Designing a nanobody against a HIT domain-containing protein

The target is a HIT domain-containing protein, or possibly one domain of it.

Target sequence: MAYIQGENKPSGPGADDGCPFCSIASKSDEDGLILRRGERVYAVLNLYPYTGGHLMTVPYRHVADYTDLTAEETAELAELTKQAMAALRTASGAQGFNLGINQGMAAGAGIAAHLHQHVVPAGAATPISSP

Starting nanobody, numbered sequentially rather than by an antibody scheme: EVKLVESGGGLVQPGGSLRLSCAASGFKFFIYNVGWYRQTPGKQRDLVADISVFGSTKYGDSVKGRFTISRDNTKNTVYLQMNSLKPEDTAVYYCAASRLLDKDPAYWGQGTQVTVSS

The site on the target combines an acidic helical stretch, D29 to D31, with a largely nonpolar surface formed by strand residues L35, L45 and L55 and helix residues A87, L88 and A91. The nanobody starts with CDR1 beside target E30, CDR2 near target A91, and CDR3 along target I34 to R36. All structures and outcomes here are computed, not measured. Each mutant is made from and compared with the baseline, the best design so far.

Problem: Does predicted binding get worse or better with F27N, K28H and Y32F in CDR1?

Solution: Far worse, most likely. In the baseline, F27 grazes target E30, K28 rests against target E30 and L33, and both Y32 and the K28 backbone hydrogen-bond to that glutamate. The mutant cannot be placed reliably, so its contacts are unknown, though losing the tyrosine hydroxyl may contribute.

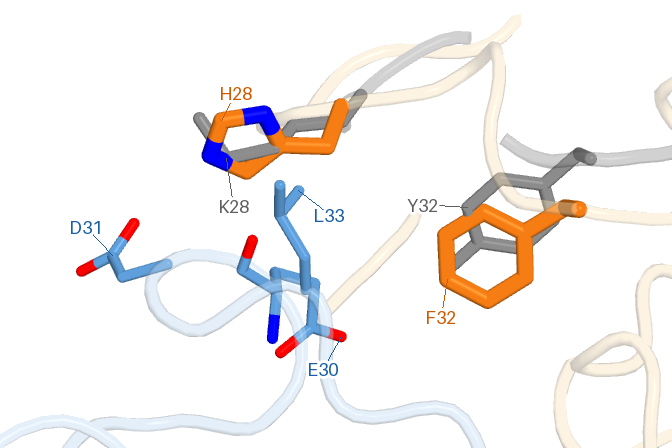
K28H and Y32F near target E30, D31 and L33, with old side chains gray, new ones orange and target residues blue. Dashes in these pictures mark polar contacts in a single prediction; a bond that most other predictions lack is treated as absent in the text.

Problem: How would you characterise the predicted outcome of V53T in CDR2 with Y107W in CDR3?

Solution: Greatly impaired binding. Beforehand, V53 leans on target I128 and Y107 hardly reaches target E30. No dependable pose emerges for the mutant. Threonine adds polarity and tryptophan adds bulk, but such modest contacts do not explain so large a loss.

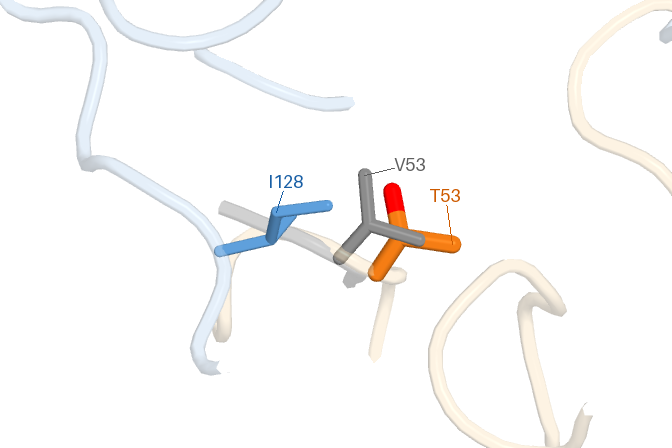
V53T beside target I128.

Problem: Is the mutant with Y32L and R99K predicted to bind less well than the baseline?

Solution: Yes, far less well. Baseline Y32 hydrogen-bonds to target E30, and R99 in CDR3 to the backbone of target I34. The new arrangement is uncertain, but both bonds may suffer: leucine has no hydroxyl, and lysine lacks arginine's broad array of donors.

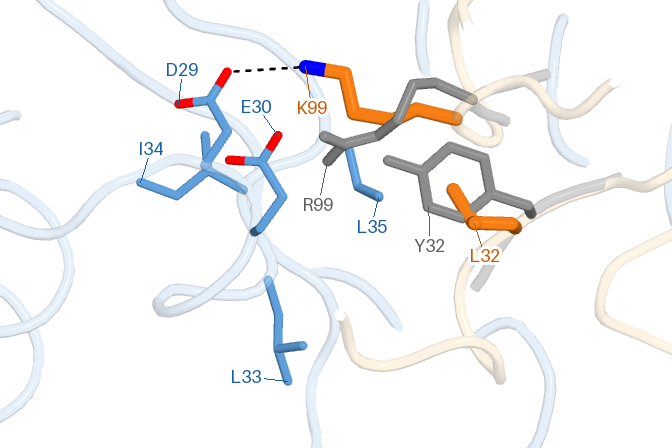
R99K and Y32L with target D29, E30, L33, I34 and L35.

Problem: Should we expect worse or better binding with F27Y, I31L, F54Y and L101F?

Solution: Much worse, by prediction. F27 only brushes target E30, but I31 meets target L33 and L45, F54 nestles among target G53, L88 and A91, and L101 lies against target L35, R36 and A87. Reshaping all three loops may spoil the fit, though without a trustworthy pose no single change can be blamed.

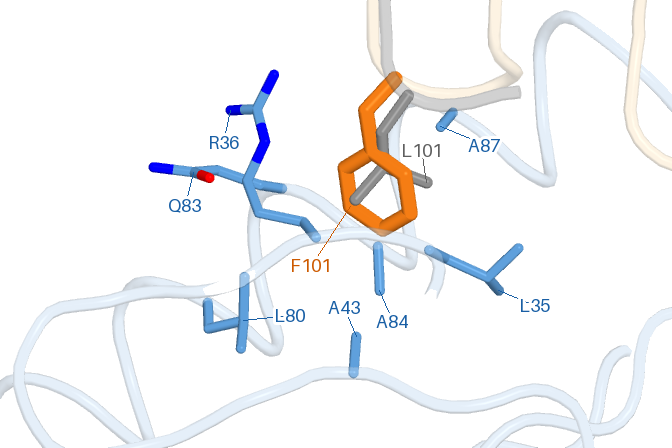
L101F among target L35, R36, A43, Q83 and A87.

Problem: What is the computed binding outcome of F54Y with R99Q?

Solution: Impaired binding. F54 occupies a mostly nonpolar spot by target L88, where a hydroxyl might lack a partner. Glutamine is shorter than arginine and might miss the backbone of target I34. Both ideas are inferences, since the mutant's placement is unresolved.

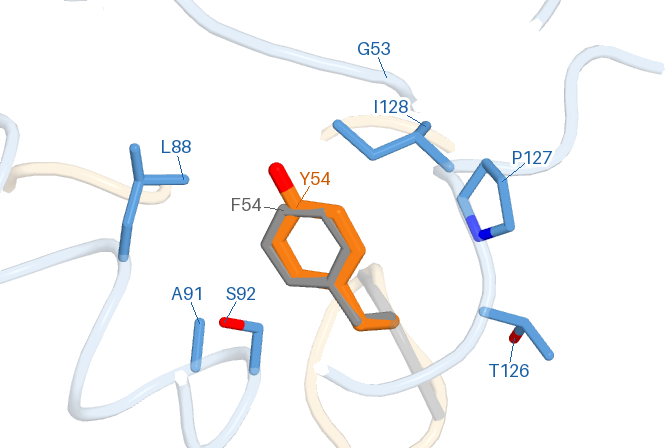
F54Y near target G53, L88, A91, S92, P127 and I128.

Problem: Do L101I and Y107K, both in CDR3, weaken predicted binding?

Solution: Yes, greatly. L101 fits against target L35 and A87 while its backbone hydrogen-bonds to target R36, whereas Y107 is peripheral. The mutant finds no convincing pose. Isoleucine branches closer to the backbone and may disturb that fit, but the lysine could also matter.

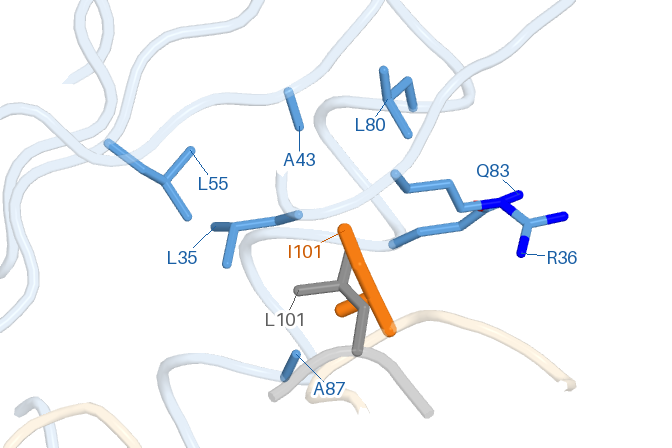
L101I with target L35, R36, A43, L55 and A87.

Problem: Is modelled binding worse or better with I31L, S52F, F54W and L100F?

Solution: Far worse. Baseline S52 hydrogen-bonds to the backbone of target A91, with F54 close by. I31 touches target L33 and L45, and L100 covers target L35 and L55. The new contacts cannot be trusted, but so much added aromatic bulk may crowd the interface.

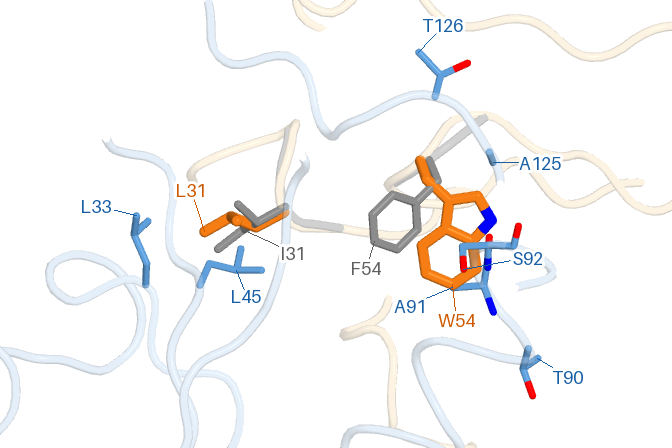
F54W and I31L, laid onto the baseline pose, near target L33, L45, A91 and S92.

Problem: How does predicted binding respond to F27R, F30I, L100F and P105Y?

Solution: It improves, and all four changes enter the baseline. Where F27 scarcely met target E30, R27 forms a salt bridge. Position 30 leaves target L47, I128, S130 and P131 for target L33. F100 keeps the contact with target L35 and reaches target A87 and L88, while position 105 makes no lasting contact before or after.

Nearby, K28 gains a salt bridge to target D31 but loses its backbone bond to target E30, and I31 trades target L45 for D29 and E30. Positive charge facing the acidic stretch and a ring spanning strand and helix are plausible contributors, though neither is isolated.

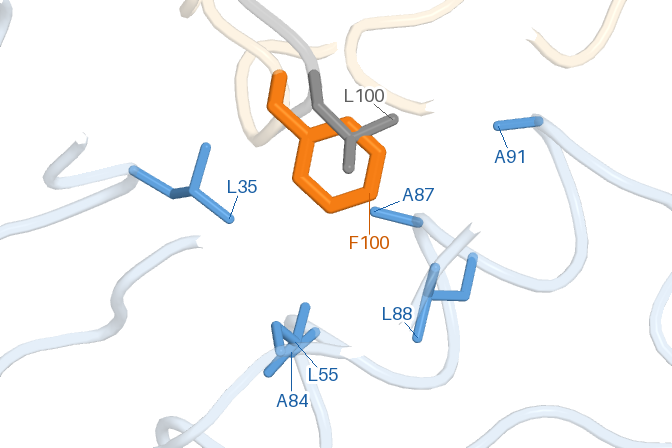
L100F among target L35, L55, A87, L88 and A91.

Problem: Is the mutant with R27E, I31D, S56R and F100V expected to bind less well than this baseline?

Solution: Yes, much less well. R27 pairs with target E30 and I31 sits against target D29 and E30, so acids at these positions probably meet repulsion. Valine has less reach than F100, and arginine adds bulk where S56 touches target S92. No reliable pose is available to confirm these effects.

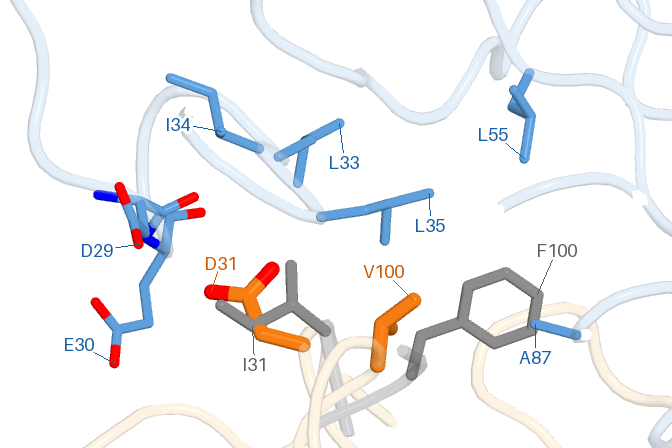
F100V and I31D, overlaid on the baseline pose, with target D29, E30, L35, L55 and A87.

Problem: Does computed binding get worse or better with R27F, S52N, S56K and F100L?

Solution: Far worse, most likely. The changes remove the charge that pairs with target E30 and the ring that reaches target L88. They also enlarge the serines beside target A91 and S92. The two reversions may weaken separate anchors, but the mutant's position is too uncertain to tell.

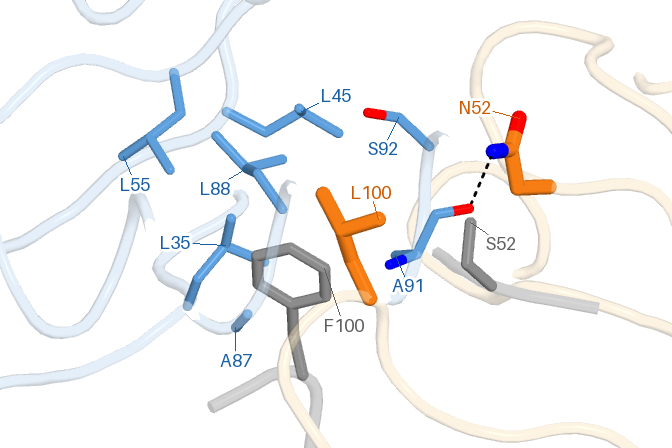
F100L and S52N near target L35, A87, L88, A91 and S92.

Problem: How would you describe the predicted outcome of F100L with Y105P?

Solution: Impaired binding. L100 still meets target L35 and A87 but falls short of target L88, and position 105 remains without a steady partner. S52 gains a backbone bond from target A91, while K28 loses its salt bridge to target D31. The smaller side chain at 100 is a likely cause, although proline could alter the loop.

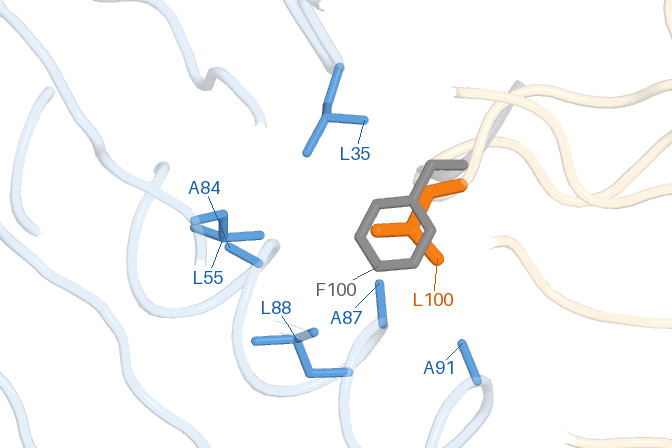
F100L with target L35, L55, A87 and L88.

Problem: Do I30L, I31E, Y32L and F100Y lower predicted binding?

Solution: Yes, sharply. In the baseline, I30 touches target L33, I31 lies against target D29 and E30, and Y32 skims that same glutamate. The mutant has no well-defined placement. Plausibly, E31 is repelled by the target's acids, and the Y100 hydroxyl is ill suited to target L35, A87 and L88.

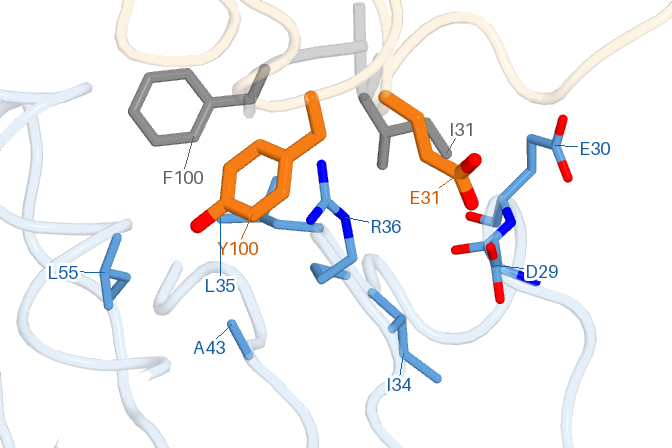
F100Y and I31E, laid onto the baseline pose, near target D29, E30, L35, R36 and L55.

Problem: Would you expect worse or better binding from R27K, Y32L, F54W and R99H?

Solution: Much worse, in the prediction. By now R99 forms a salt bridge with target D29 and hydrogen-bonds to the backbone of target I34 and L35, a role that short, mostly neutral histidine probably cannot fill. Tryptophan may overfill the space F54 occupies among target L45, G53, L55 and L88. The other changes alter neighbours of target E30, and the resulting pose is unclear.

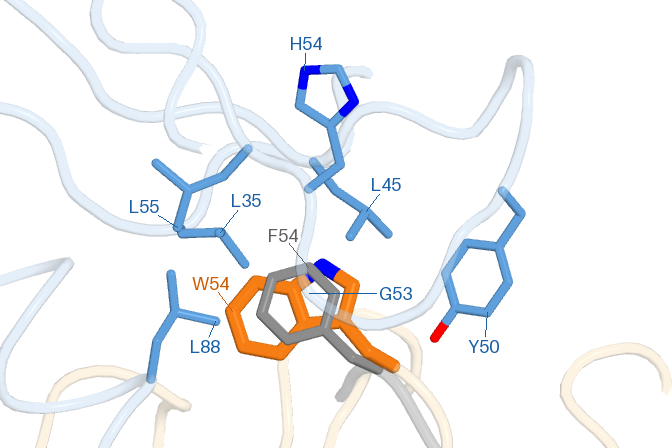
F54W, overlaid on the baseline pose, among target L45, G53, L55 and L88.

Problem: What is the modelled binding outcome of G55N, S56R and F100L?

Solution: Roughly unchanged binding, so the baseline stays. The pose shifts, and N55 just reaches target S129 where glycine had no stable contact. R56 extends beyond target S92 to touch target A91 and G93 and hydrogen-bond to the backbone of target T90. Meanwhile L100 misses target L88, and R99 loses its bond to target I34. Gains and losses may cancel.

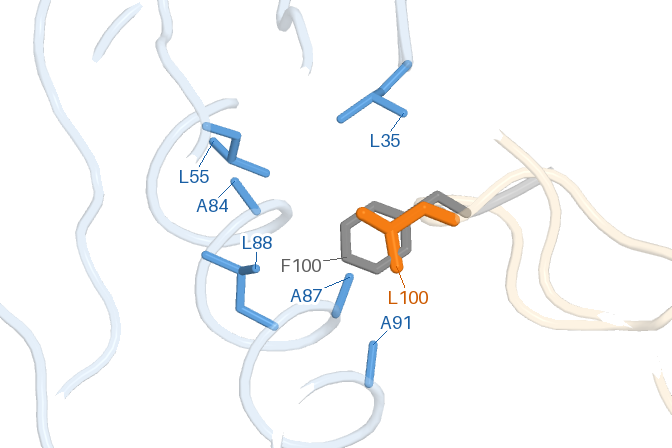
F100L beside target L35, A84, A87, L88 and A91.

Problem: Is the mutant with I31Y, F54I, S56A and L101F predicted to bind less well?

Solution: Yes, less well. In a shifted pose, Y31 hydrogen-bonds to the backbone of target E30 but gives up target D29 and L35. I54 exchanges target L45 and L55 for H54 and P121, A56 stays on target S92, and F101 adds target L35, A84 and A87. The salt bridges from K28 to target D31 and from R99 to target D29 disappear, which may outweigh the new packing.

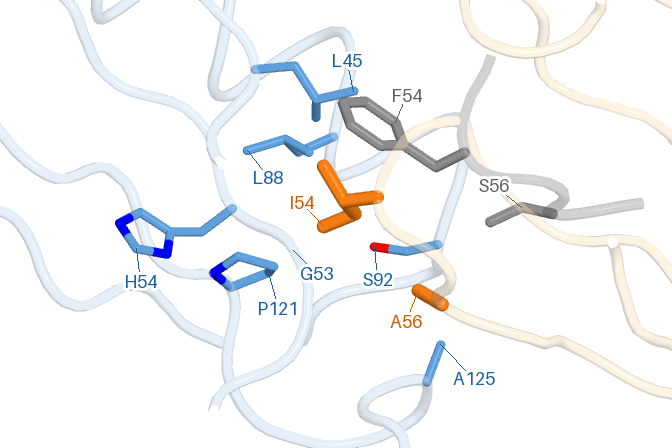
F54I and S56A with target L45, G53, H54, L88, S92 and P121.

Problem: Does predicted binding get worse or better with V53I and L101F?

Solution: Better, most likely, and both changes are kept. Position 53 moves from target L45 to L35. L101 touched target R36 and Q83, with a backbone hydrogen bond to the former. F101 lacks that bond but also reaches target L35, A43, L80 and A84. In addition, S52 and F100 engage target A91. The larger side chains seem to fill the space between strand and helix more fully, although the earlier mutants containing L101F show that its company matters.

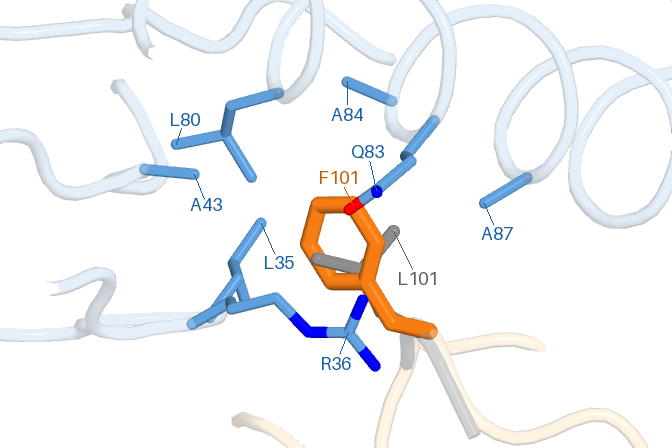
L101F among target L35, R36, A43, L80, Q83, A84 and A87.

Problem: How would you characterise the computed outcome of S52N, S56I and K103P?

Solution: Improved binding, and all three changes join the baseline. N52 preserves serine's hydrogen bond to the backbone of target A91. Position 56 gives up its own bond to that backbone and instead settles against target S92 and A125. Position 103 has no persistent contact either way. Nonpolar packing at the rim or a stiffer CDR3 could help, but the contacts do not decide between them.

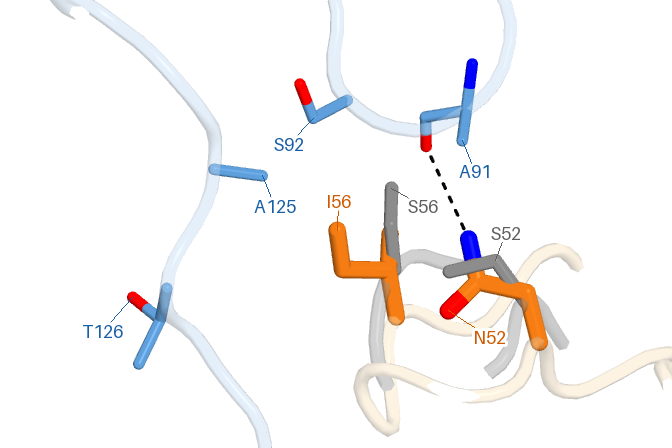
S56I and S52N near target A91, S92, A125 and T126.

Problem: Is the mutant with F54Y, I56M and F101L expected to bind less well than the baseline?

Solution: Yes, far less well. The changes add a hydroxyl where F54 meets target L45, G53, L88 and A91, put a more flexible chain by target S92, and remove the ring lying between target L35 and A84. Poorer nonpolar packing is a reasonable guess, as no credible pose results.

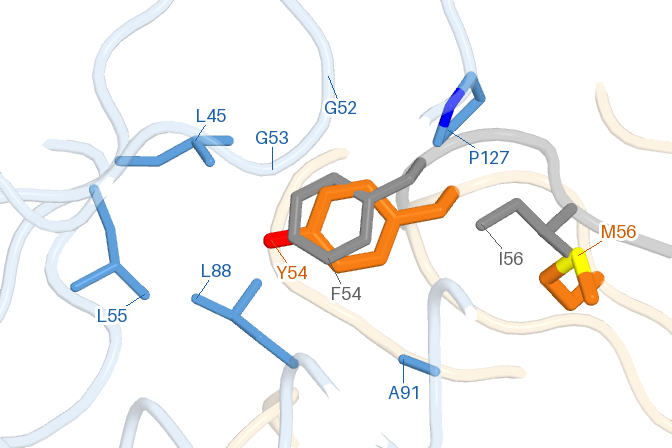
F54Y and I56M with target L45, G53, L55, L88 and A91.

The best design overall carries F27R, F30I, S52N, V53I, S56I, L100F, L101F, K103P and P105Y. It is predicted to bind far better than the start, with moderate confidence in the modelled interface.

Final sequence: EVKLVESGGGLVQPGGSLRLSCAASGRKFIIYNVGWYRQTPGKQRDLVADINIFGITKYGDSVKGRFTISRDNTKNTVYLQMNSLKPEDTAVYYCAASRFFDPDYAYWGQGTQVTVSS

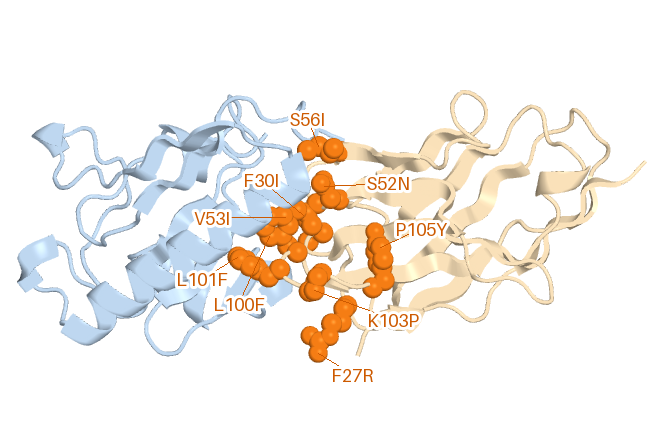
The final complex, with the target pale blue, the binder pale orange and side chains that differ from the start as orange spheres.

What does this target want from a binder? At its acidic stretch, the predictions favor positive partners: binder R27 for target E30, K28 for target D31, and R99 for target D29 and the backbone of I34 and L35. Binder Y32 adds a hydrogen bond to target E30, while I30 and I31 cover target L33.

Across the nonpolar surface, they favor phenylalanines at binder positions 54, 100 and 101, supported by I53, against target L35, L45 and the helix from Q83 to A91. At the rim, binder N52 bonds to the backbone of target A91 and I56 rests on target S92.

The predictions argue against acids at binder positions 27 and 31, tyrosine at 54 or 100, and replacing I31, Y32, F54 or R99, since every mutant that does so fares worse. Because the changes always come in groups, these preferences are inferred from combinations.